# Stepwise mutation of a nanobody against the copper chaperone PCu(A)C

The target was the copper chaperone PCu(A)C from *Dissulfurispira thermophila*.

Target sequence: MRLRILLIIMAVTVANCVQKPPDIQISDAVTVASPIMHGVVSVFMRISNNGGRDMLVGASTDIDGSVVELHDVKDGKMVKVKGIKIPSHDKIEMIPGGMHIMIFKMPDEIKDGFEFTLYLHFERYGKKAVKLKVVKG

Starting nanobody, numbered sequentially along the chain: EVQLVESGGGLVQAGGSLRLFCAASGFTVSSYLMAWLRQAPGKRREWVALILSSGTTIYADSVKDRFTISRDNAKNTVSLQMNSLKPEDTAIYFCARFDVPFGPLWGQGTQVTVSS

Co-folded model of the target and the binder:
């Protein structure tokens, strides 16, 4: 009896002291080619976190030489940022006119439907792969 | 001066339809990615429909097959036809111009309320 209660108390105490791992899911992802700048695409998505807090600290692709930047809007201007907070049990919306991802040095002649993998780098979750398809017009 | 003005919002019963309009001045809508976004009470703004400069349209999964974004270049407007409306479509709807790499342009929004 006492030993079982002690083990239950210890288990609860350990669980309460350990921050829950993040649980990251991506939805409504879309990639659009820049009509003005060659080799540039913009990525919008929803990042859902059903676990402990995290931070998106960077991203990369499977396209050699590509450069990925995280962007936000400050004082009405788009700015590169070092990270995006991903609160626990919350969603981050990357939208036209708000936070978004820009990818530079993509192939200059991207065909409509060009497929690539974006790797999101989270501080705690680690790497999350997202398969994307470019929409051109 | 560049400006976006949304209109056409209102109260509608579930299952009903509503058409939103976005009038642009100071620029040509067909030269940009134009978007409809929405923000429900207590939630973050989300994109629902995009129309690229080419005329290609893209929809969020939650509105696919129910909403249609369109553009009238002669009137310089973007529209959102919303069919089979659900209470969860209740939100303020915003028209936006996305201008890479420059900052966005937003309208003030139009309220859509879907009653059950």
């Amino acid at each position: 009896m006492r030993l079982r209660i002690l083990l239950i108390i210890m288990a609860v105490t350990v669980a309460n002291c350990v921050q829950k791992p993040p649980d990251i899911q991506i939805s409504d992802a879309v990639t659009v080619a820049s009509p003005i700048m060659h080799g540039v695409v913009s990525v919008f998505m929803r990042i859902s976190n059903n676990g402990g807090r995290d931070m998106l600290v960077g991203a990369s692709t499977d396209i050699d030489g590509s450069v990925v930047e995280l962007h936000d809007v400050k004082d009405g201007k788009m700015v590169k940022v070092k990270g995006i907070k991903i609160p626990s049990h919350d969603k981050i919306e990357m939208i036209p006119g708000g936070m978004h991802i820009m990818i530079f040095k993509m192939p200059d002649e991207i065909k409509d439907g060009f497929e690539f993998t974006l790797y999101l780098h989270f501080e705690r979750y680690g790497k999350k792969a997202v398969k994307l398809k470019v929409v051109k017009g | 001066e560049v400006q976006l003005v949304e209109s056409g919002g209102g109260l509608v019963q579930a299952g009903g339809s509503l058409r939103l309009f976005c009038a642009a001045s100071g620029f040509t809508v067909s030269s940009y990615l134009m978007a409809w976004l929405r923000q429900a009470p207590g939630k973050r703004r989300e994109w629902v429909a995009l129309i690229l400069s080419s005329g290609t349209t893209i929809y969020a999964d939650s509105v696919k097959d129910r909403f249609t974004i369109s553009r009238d270049n002669a009137k310089n407007t973007v529209s959102l036809q919303m069919n089979s409306l659900k209470p969860e479509d209740t939100a303020i709807y915003f028209c936006a111009r996305f201008d890479v790499p420059f900052g966005p342009l937003w309208g003030q929004g139009t309220q859509v309320t879907v009653s059950s």

All structures and effects on binding were computational predictions, and none was measured.

## Step 1: Phe98Leu

Phe98Leu, in CDR3 of the nanobody, was predicted to weaken binding. It exchanged an aromatic ring for a smaller aliphatic side chain. Neither the starting design nor the mutant could be placed reliably on the target, so no contact explained the difference. The starting design remained the template, the best design so far and the basis for the next mutation.

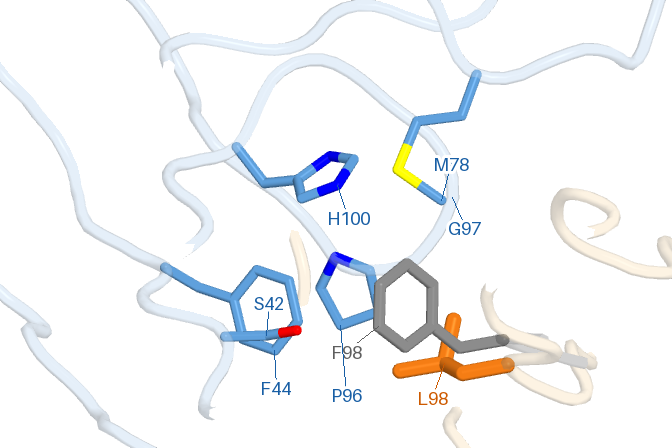
Phe98Leu near target Ser42, Phe44, Pro96 and His100, with the old side chain in gray, the new one in orange and target residues in blue. In every panel, a dashed line is a polar contact in that particular model; the discussion ignores those that don't recur across predictions.

## Step 2: Leu50Arg

Leu50Arg, in CDR2, gave a poorer predicted binder and was discarded. A long, positively charged side chain replaced a hydrophobic one, but the binding mode stayed uncertain and offered no structural explanation.

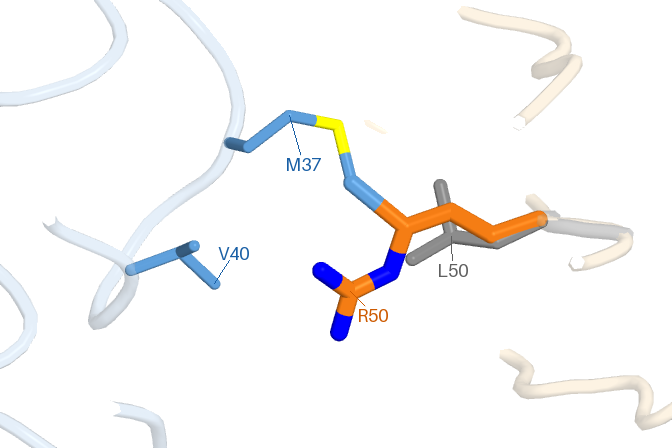
Leu50Arg with target Met37 and Val40, the old binder superimposed on the new pose.

## Step 3: Ser54Asp/Phe98Leu/Gly103Ser

With Ser54Asp/Phe98Leu/Gly103Ser, predicted binding was weaker than for the template. The set added a negative charge to CDR2 and removed a ring and a flexible glycine from CDR3. No dependable complex emerged, and the set was dropped with its individual effects unresolved.

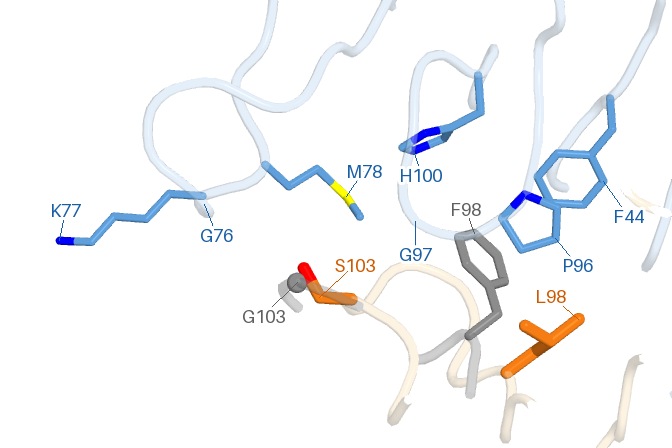
Phe98Leu and Gly103Ser with target Phe44, Met78, Pro96 and His100.

## Step 4: Phe98Leu/Pro101Ala/Phe102Ala

Phe98Leu/Pro101Ala/Phe102Ala was expected to reduce affinity and was not kept. CDR3 lost two aromatic rings and the backbone constraint of a proline. The nanobody's placement was too uncertain to show which loss mattered.

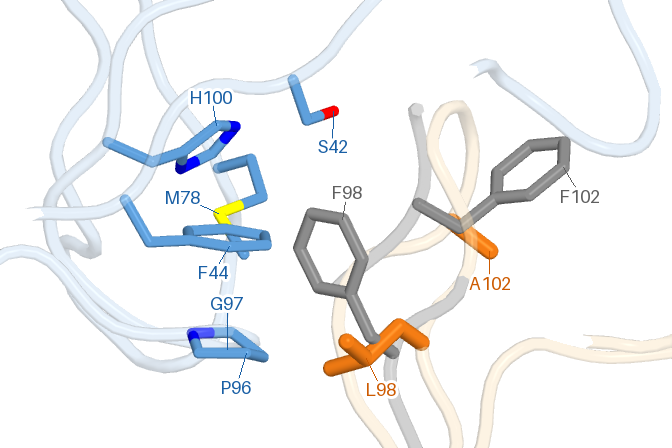
Phe98Leu and Phe102Ala with target Ser42, Phe44, Met78 and His100.

## Step 5: Ser31Asp/Leu33Met/Phe98Leu

The Ser31Asp/Leu33Met/Phe98Leu variant was a poorer predicted binder. An acidic residue and a more flexible hydrophobic one in CDR1 did not make up for Phe98Leu, which had been unfavorable alone. There were no trustworthy contacts to interpret, and the template was unchanged.

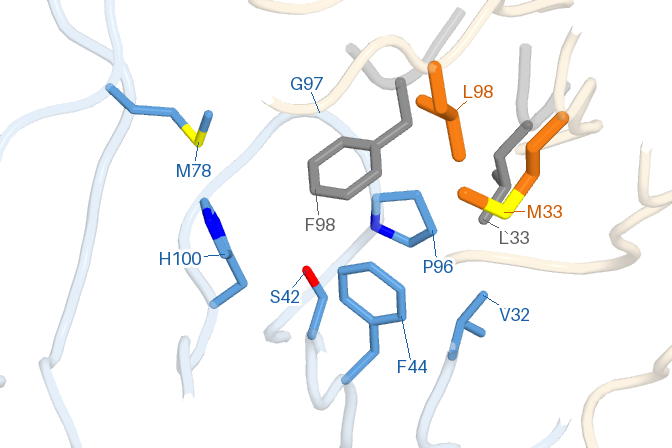
Phe98Leu and Leu33Met with target Val32, Phe44, Pro96 and His100.

## Step 6: Leu50Gln

Leu50Gln was predicted to weaken binding and was set aside. Both neutral glutamine and charged arginine had now fared worse than leucine. This suggested a preference for a hydrophobic side chain at this CDR2 position, although no reliable structure was available to support the inference.

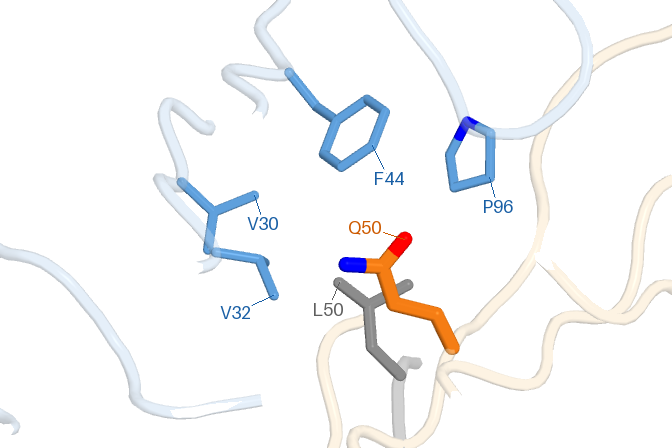
Leu50Gln with target Val30, Val32, Phe44 and Pro96.

## Step 7: Pro101Gly

Pro101Gly, in CDR3, gave a far better predicted binder, which became the template. The nanobody now adopted a well-defined pose, with its Phe98 against target Ser42, Phe44, Pro96 and His100, and its Leu33 against target Val32 and Pro96.

Gly101 itself only grazed target Met78, so the benefit was probably conformational. Proline restricts the backbone, whereas glycine permits angles that may have let neighboring loop residues reach the target.

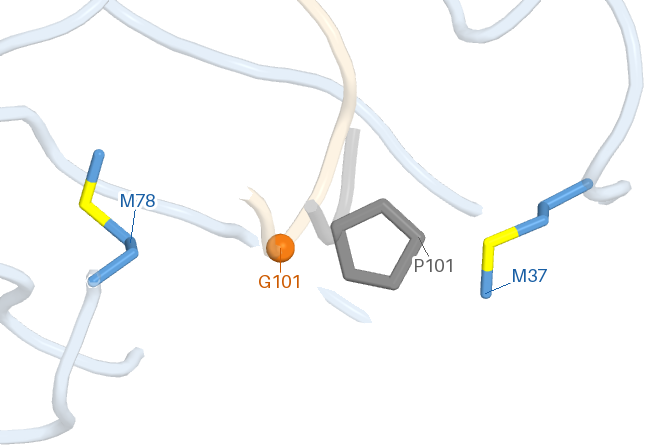
Pro101Gly with target Met37 and Met78.

## Step 8: Leu33Gln/Ser54Thr/Phe98Leu

Predicted binding was far weaker with Leu33Gln/Ser54Thr/Phe98Leu, and the set was rejected. All three original residues had touched the target: Leu33 at Val32 and Pro96, Ser54 at Gly137, and Phe98 at the patch around Phe44. The mutant no longer had a defined pose. Loss of hydrophobic packing at binder positions 33 and 98 was a plausible cause, but the mutations were not separated on this template.

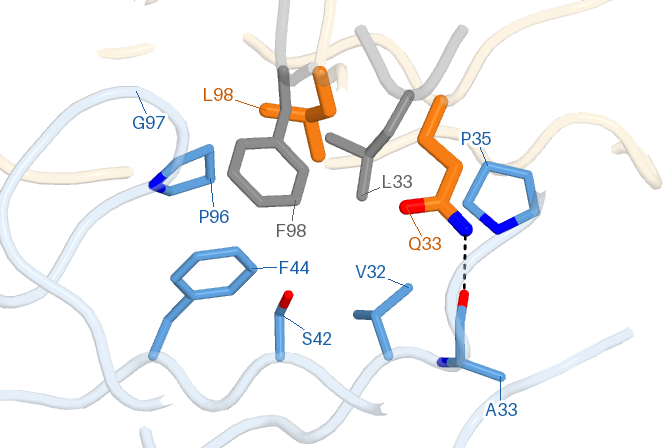
Phe98Leu and Leu33Gln with target Val32, Ser42, Phe44 and Pro96.

## Step 9: Phe98Trp/Val100Phe/Pro104Arg

Phe98Trp/Val100Phe/Pro104Arg was expected to enhance affinity greatly, and all three CDR3 mutations entered the template. Trp98 kept the packing partners of phenylalanine, added target Met78 and Gly97, and formed a hydrogen bond to target Ser42. An indole offers both a broader surface and an NH donor, which suits such a partly polar patch.

Whereas Val100 had rested on target Met102, Phe100 spread across target Val32, Ala33, Ser34, Pro35, Met37 and Ser42. Arg104 kept the proline's contact with target Gly97 but not with Val73. Elsewhere, binder Phe102 met target Met37, and binder Trp106 hydrogen-bonded to the backbone of target Pro96, which binder Leu33 no longer touched. The larger aromatics probably filled the interface better, although this step isolated no single mutation.

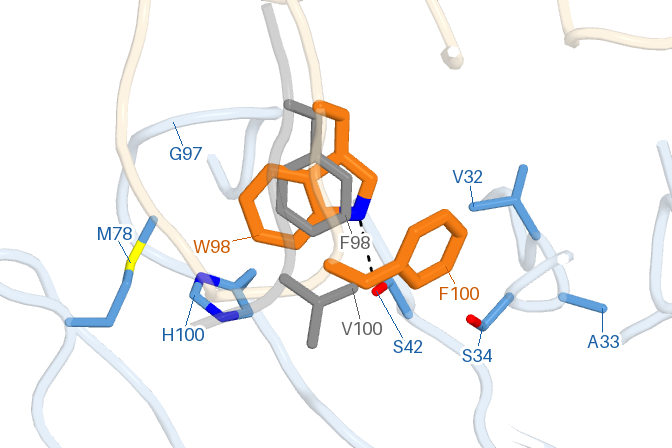
Phe98Trp and Val100Phe with target Val32, Ser34, Ser42, Met78 and His100.

## Step 10: Leu52Asn/Phe100Arg/Arg104Asn

Leu52Asn/Phe100Arg/Arg104Asn produced a far poorer predicted binder and was not carried forward. In CDR2, Leu52 had covered target Val135, Lys136 and Gly137, whereas Asn52 reached only Val135. Arg100 traded the ring's broad footprint for target Ile36, and Asn104 shifted from target Gly97 to Pro96, bonding to its backbone.

Binder Trp98 lost its hydrogen bond to target Ser42, and binder Arg44 and Ser54 lost packing contacts. New interactions, including a hydrogen bond from binder Thr56 to target Asp112, did not compensate. Polar side chains at positions 52 and 100 may have been ill suited to these largely nonpolar surfaces.

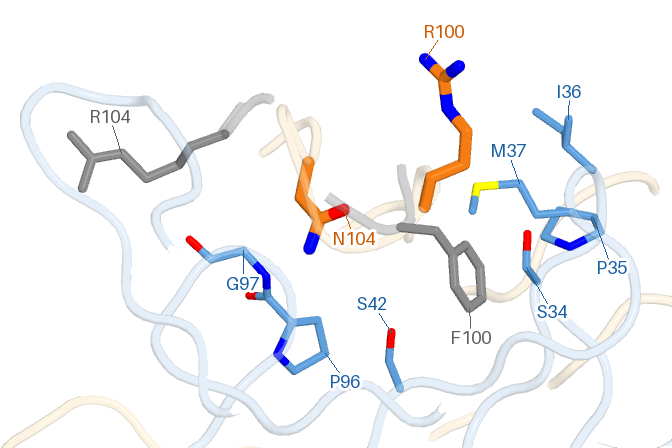
Phe100Arg and Arg104Asn with target Pro35, Ile36, Met37, Pro96 and Gly97.

## Step 11: Gly103Ser

Gly103Ser, in CDR3, was predicted to strengthen binding and joined the template. Like glycine, serine made only marginal contact with target Met78. The neighboring Arg104, however, gained packing against target Val73 and a hydrogen bond to the backbone of target Gly97. Binder Arg44 left target Ile92, and binder Trp106 lost its bond to target Pro96. Being less flexible than glycine, serine may have steadied the loop in a shape that seated Arg104 better.

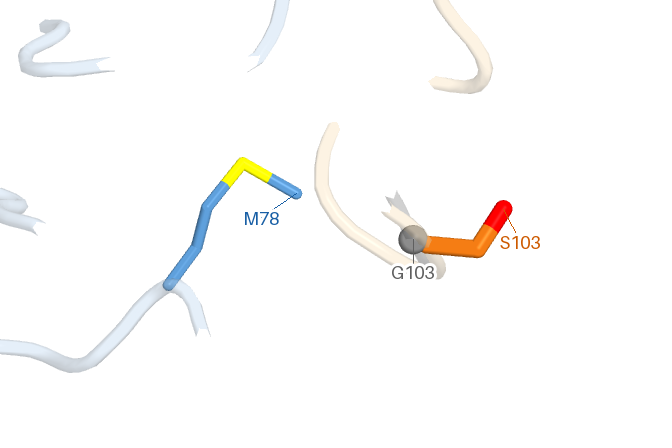
Gly103Ser with target Met78.

## Step 12: Phe100Thr

With Phe100Thr, predicted binding was much weaker, so phenylalanine was retained. In the template, the ring spanned target Val32 through Pro35, as well as Met37, Ser42 and Met102. Threonine reached only Ser34 and Met37. Binder Arg104 also lost its bond to target Gly97, and binder Trp106 parted from target Ile95. A small polar side chain apparently could not cover this wide, mostly hydrophobic surface.

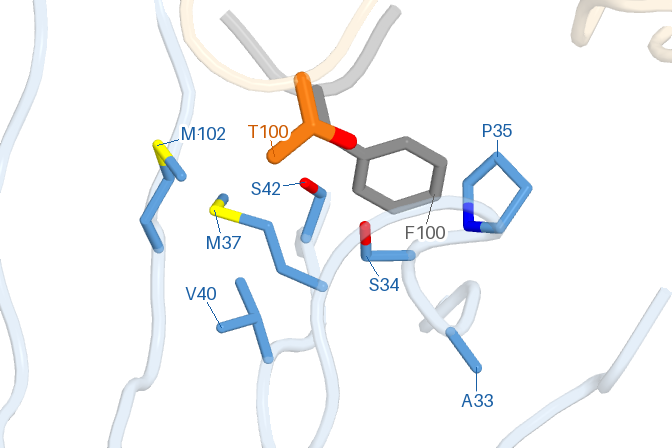
Phe100Thr with target Ala33, Ser34, Pro35, Met37 and Met102.

## Step 13: Gly101Pro

The reversion Gly101Pro was expected to reduce affinity sharply and was discarded. Either residue merely brushed target Met78, but with proline both neighbors lost contacts: Phe100 with target Val32 and Ala33, and Phe102 with target Met37. This supported the inference that glycine's backbone freedom helped position the flanking rings.

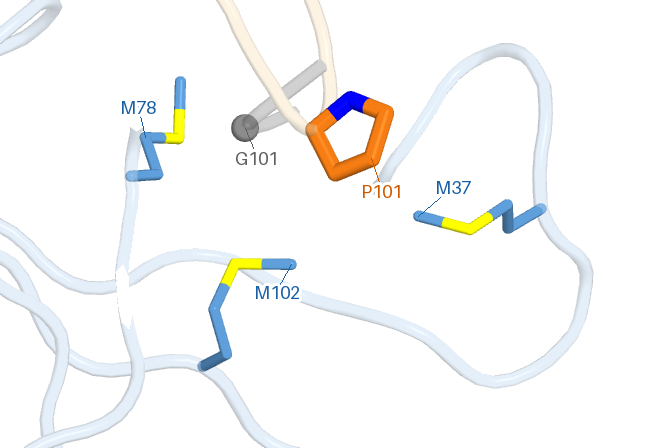
Gly101Pro with target Met37, Met78 and Met102.

## Step 14: Ser54Asp

Ser54Asp, in CDR2, gave a poorer predicted binder, and serine stayed in the template. Both side chains lay against target Gly137, so the contacts did not explain the result. One possibility was the cost of partly desolvating a carboxylate that gained no salt bridge.

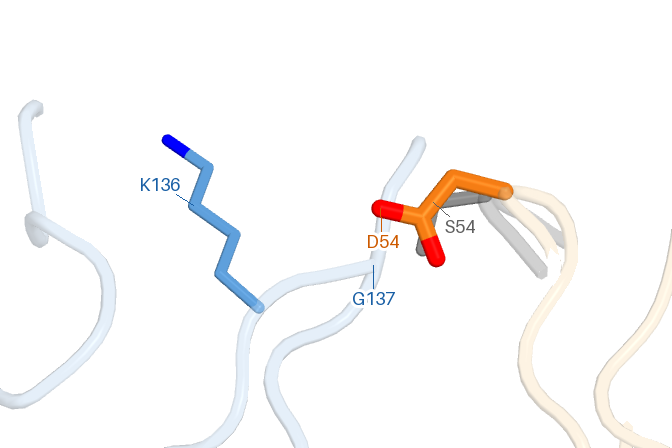
Ser54Asp with target Lys136 and Gly137.

## Step 15: Arg104Pro

The reversion Arg104Pro was predicted to weaken binding and was not adopted. Arginine had lain along target Val73, Met78 and Gly97 and hydrogen-bonded to the backbones of Gly76 and Gly97. Proline kept only the Met78 contact, and binder Trp106 lost its packing on target Ile95. The loss probably reflected proline's short reach and lack of hydrogen-bond donors.

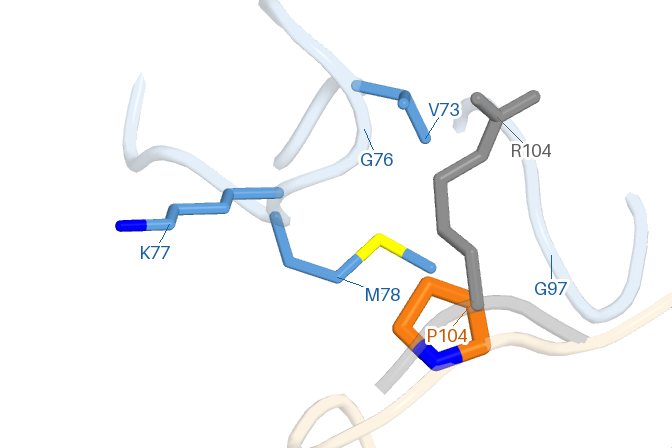
Arg104Pro with target Val73, Gly76, Met78 and Gly97.

## Step 16: Trp98Val

Predicted binding was far weaker with Trp98Val, leaving the template unchanged. Tryptophan had bonded to target Ser42 while contacting Phe44, Met78, Pro96, Gly97 and His100. With valine, the nanobody could no longer be positioned with confidence. Together with the result for Phe98Leu, this suggested that a large aromatic at position 98 anchored the complex.

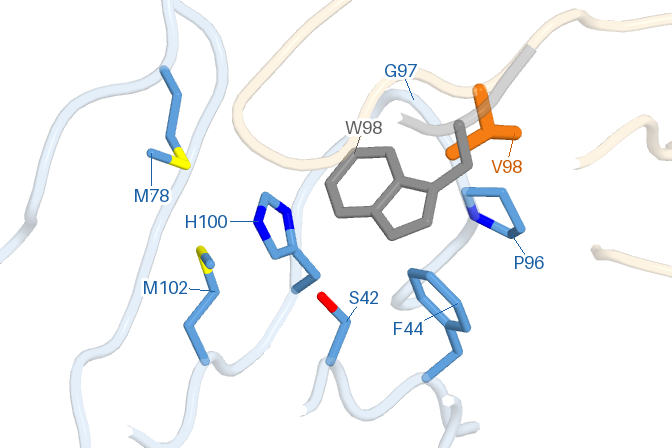
Trp98Val with target Ser42, Phe44, Met78, Pro96 and His100.

## Final design: Phe98Trp/Val100Phe/Pro101Gly/Gly103Ser/Pro104Arg

The best design arose in step 11 and included the mutations from steps 7 and 9. It was a far better predicted binder than the starting nanobody, with a confidently modelled interface.

Final sequence: EVQLVESGGGLVQAGGSLRLFCAASGFTVSSYLMAWLRQAPGKRREWVALILSSGTTIYADSVKDRFTISRDNAKNTVSLQMNSLKPEDTAIYFCARWDFGFSRLWGQGTQVTVSS

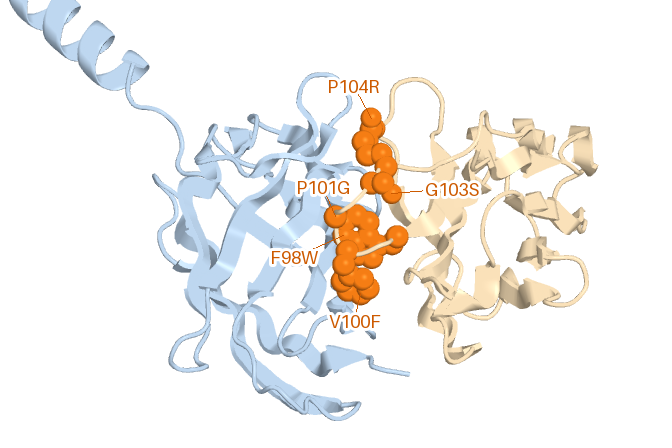
The final complex, with the target in pale blue, the binder in pale orange and side chains that differ from the start as orange spheres.

The predictions favored an interface built on two large aromatics in CDR3: Trp98, covering the target patch around Phe44 and bonding to Ser42, and Phe100, covering the surface around target Pro35 and Met37. They also favored a long hydrogen-bond donor, Arg104, against the target backbone at Gly76 and Gly97. Binder Gly101 and Ser103 hardly touched the target and probably helped by shaping the loop.

Outside CDR3, binder Leu33, Leu50, Leu52 and Ile58 provided hydrophobic cover for target Val30, Val32 and Val135. Framework residues Leu37, Arg45, Trp47 and Trp106 gathered around target Ile95, while framework Arg44 and Glu46 formed salt bridges with target Asp90 and Arg46, respectively. Of these binder positions, only 50 was mutated alone.

The predictions disfavored smaller aliphatic residues at binder position 98, a small polar residue at 100, proline at 101 or 104, aspartate at 54 and, on less certain structural grounds, polar replacements for the CDR1 and CDR2 leucines.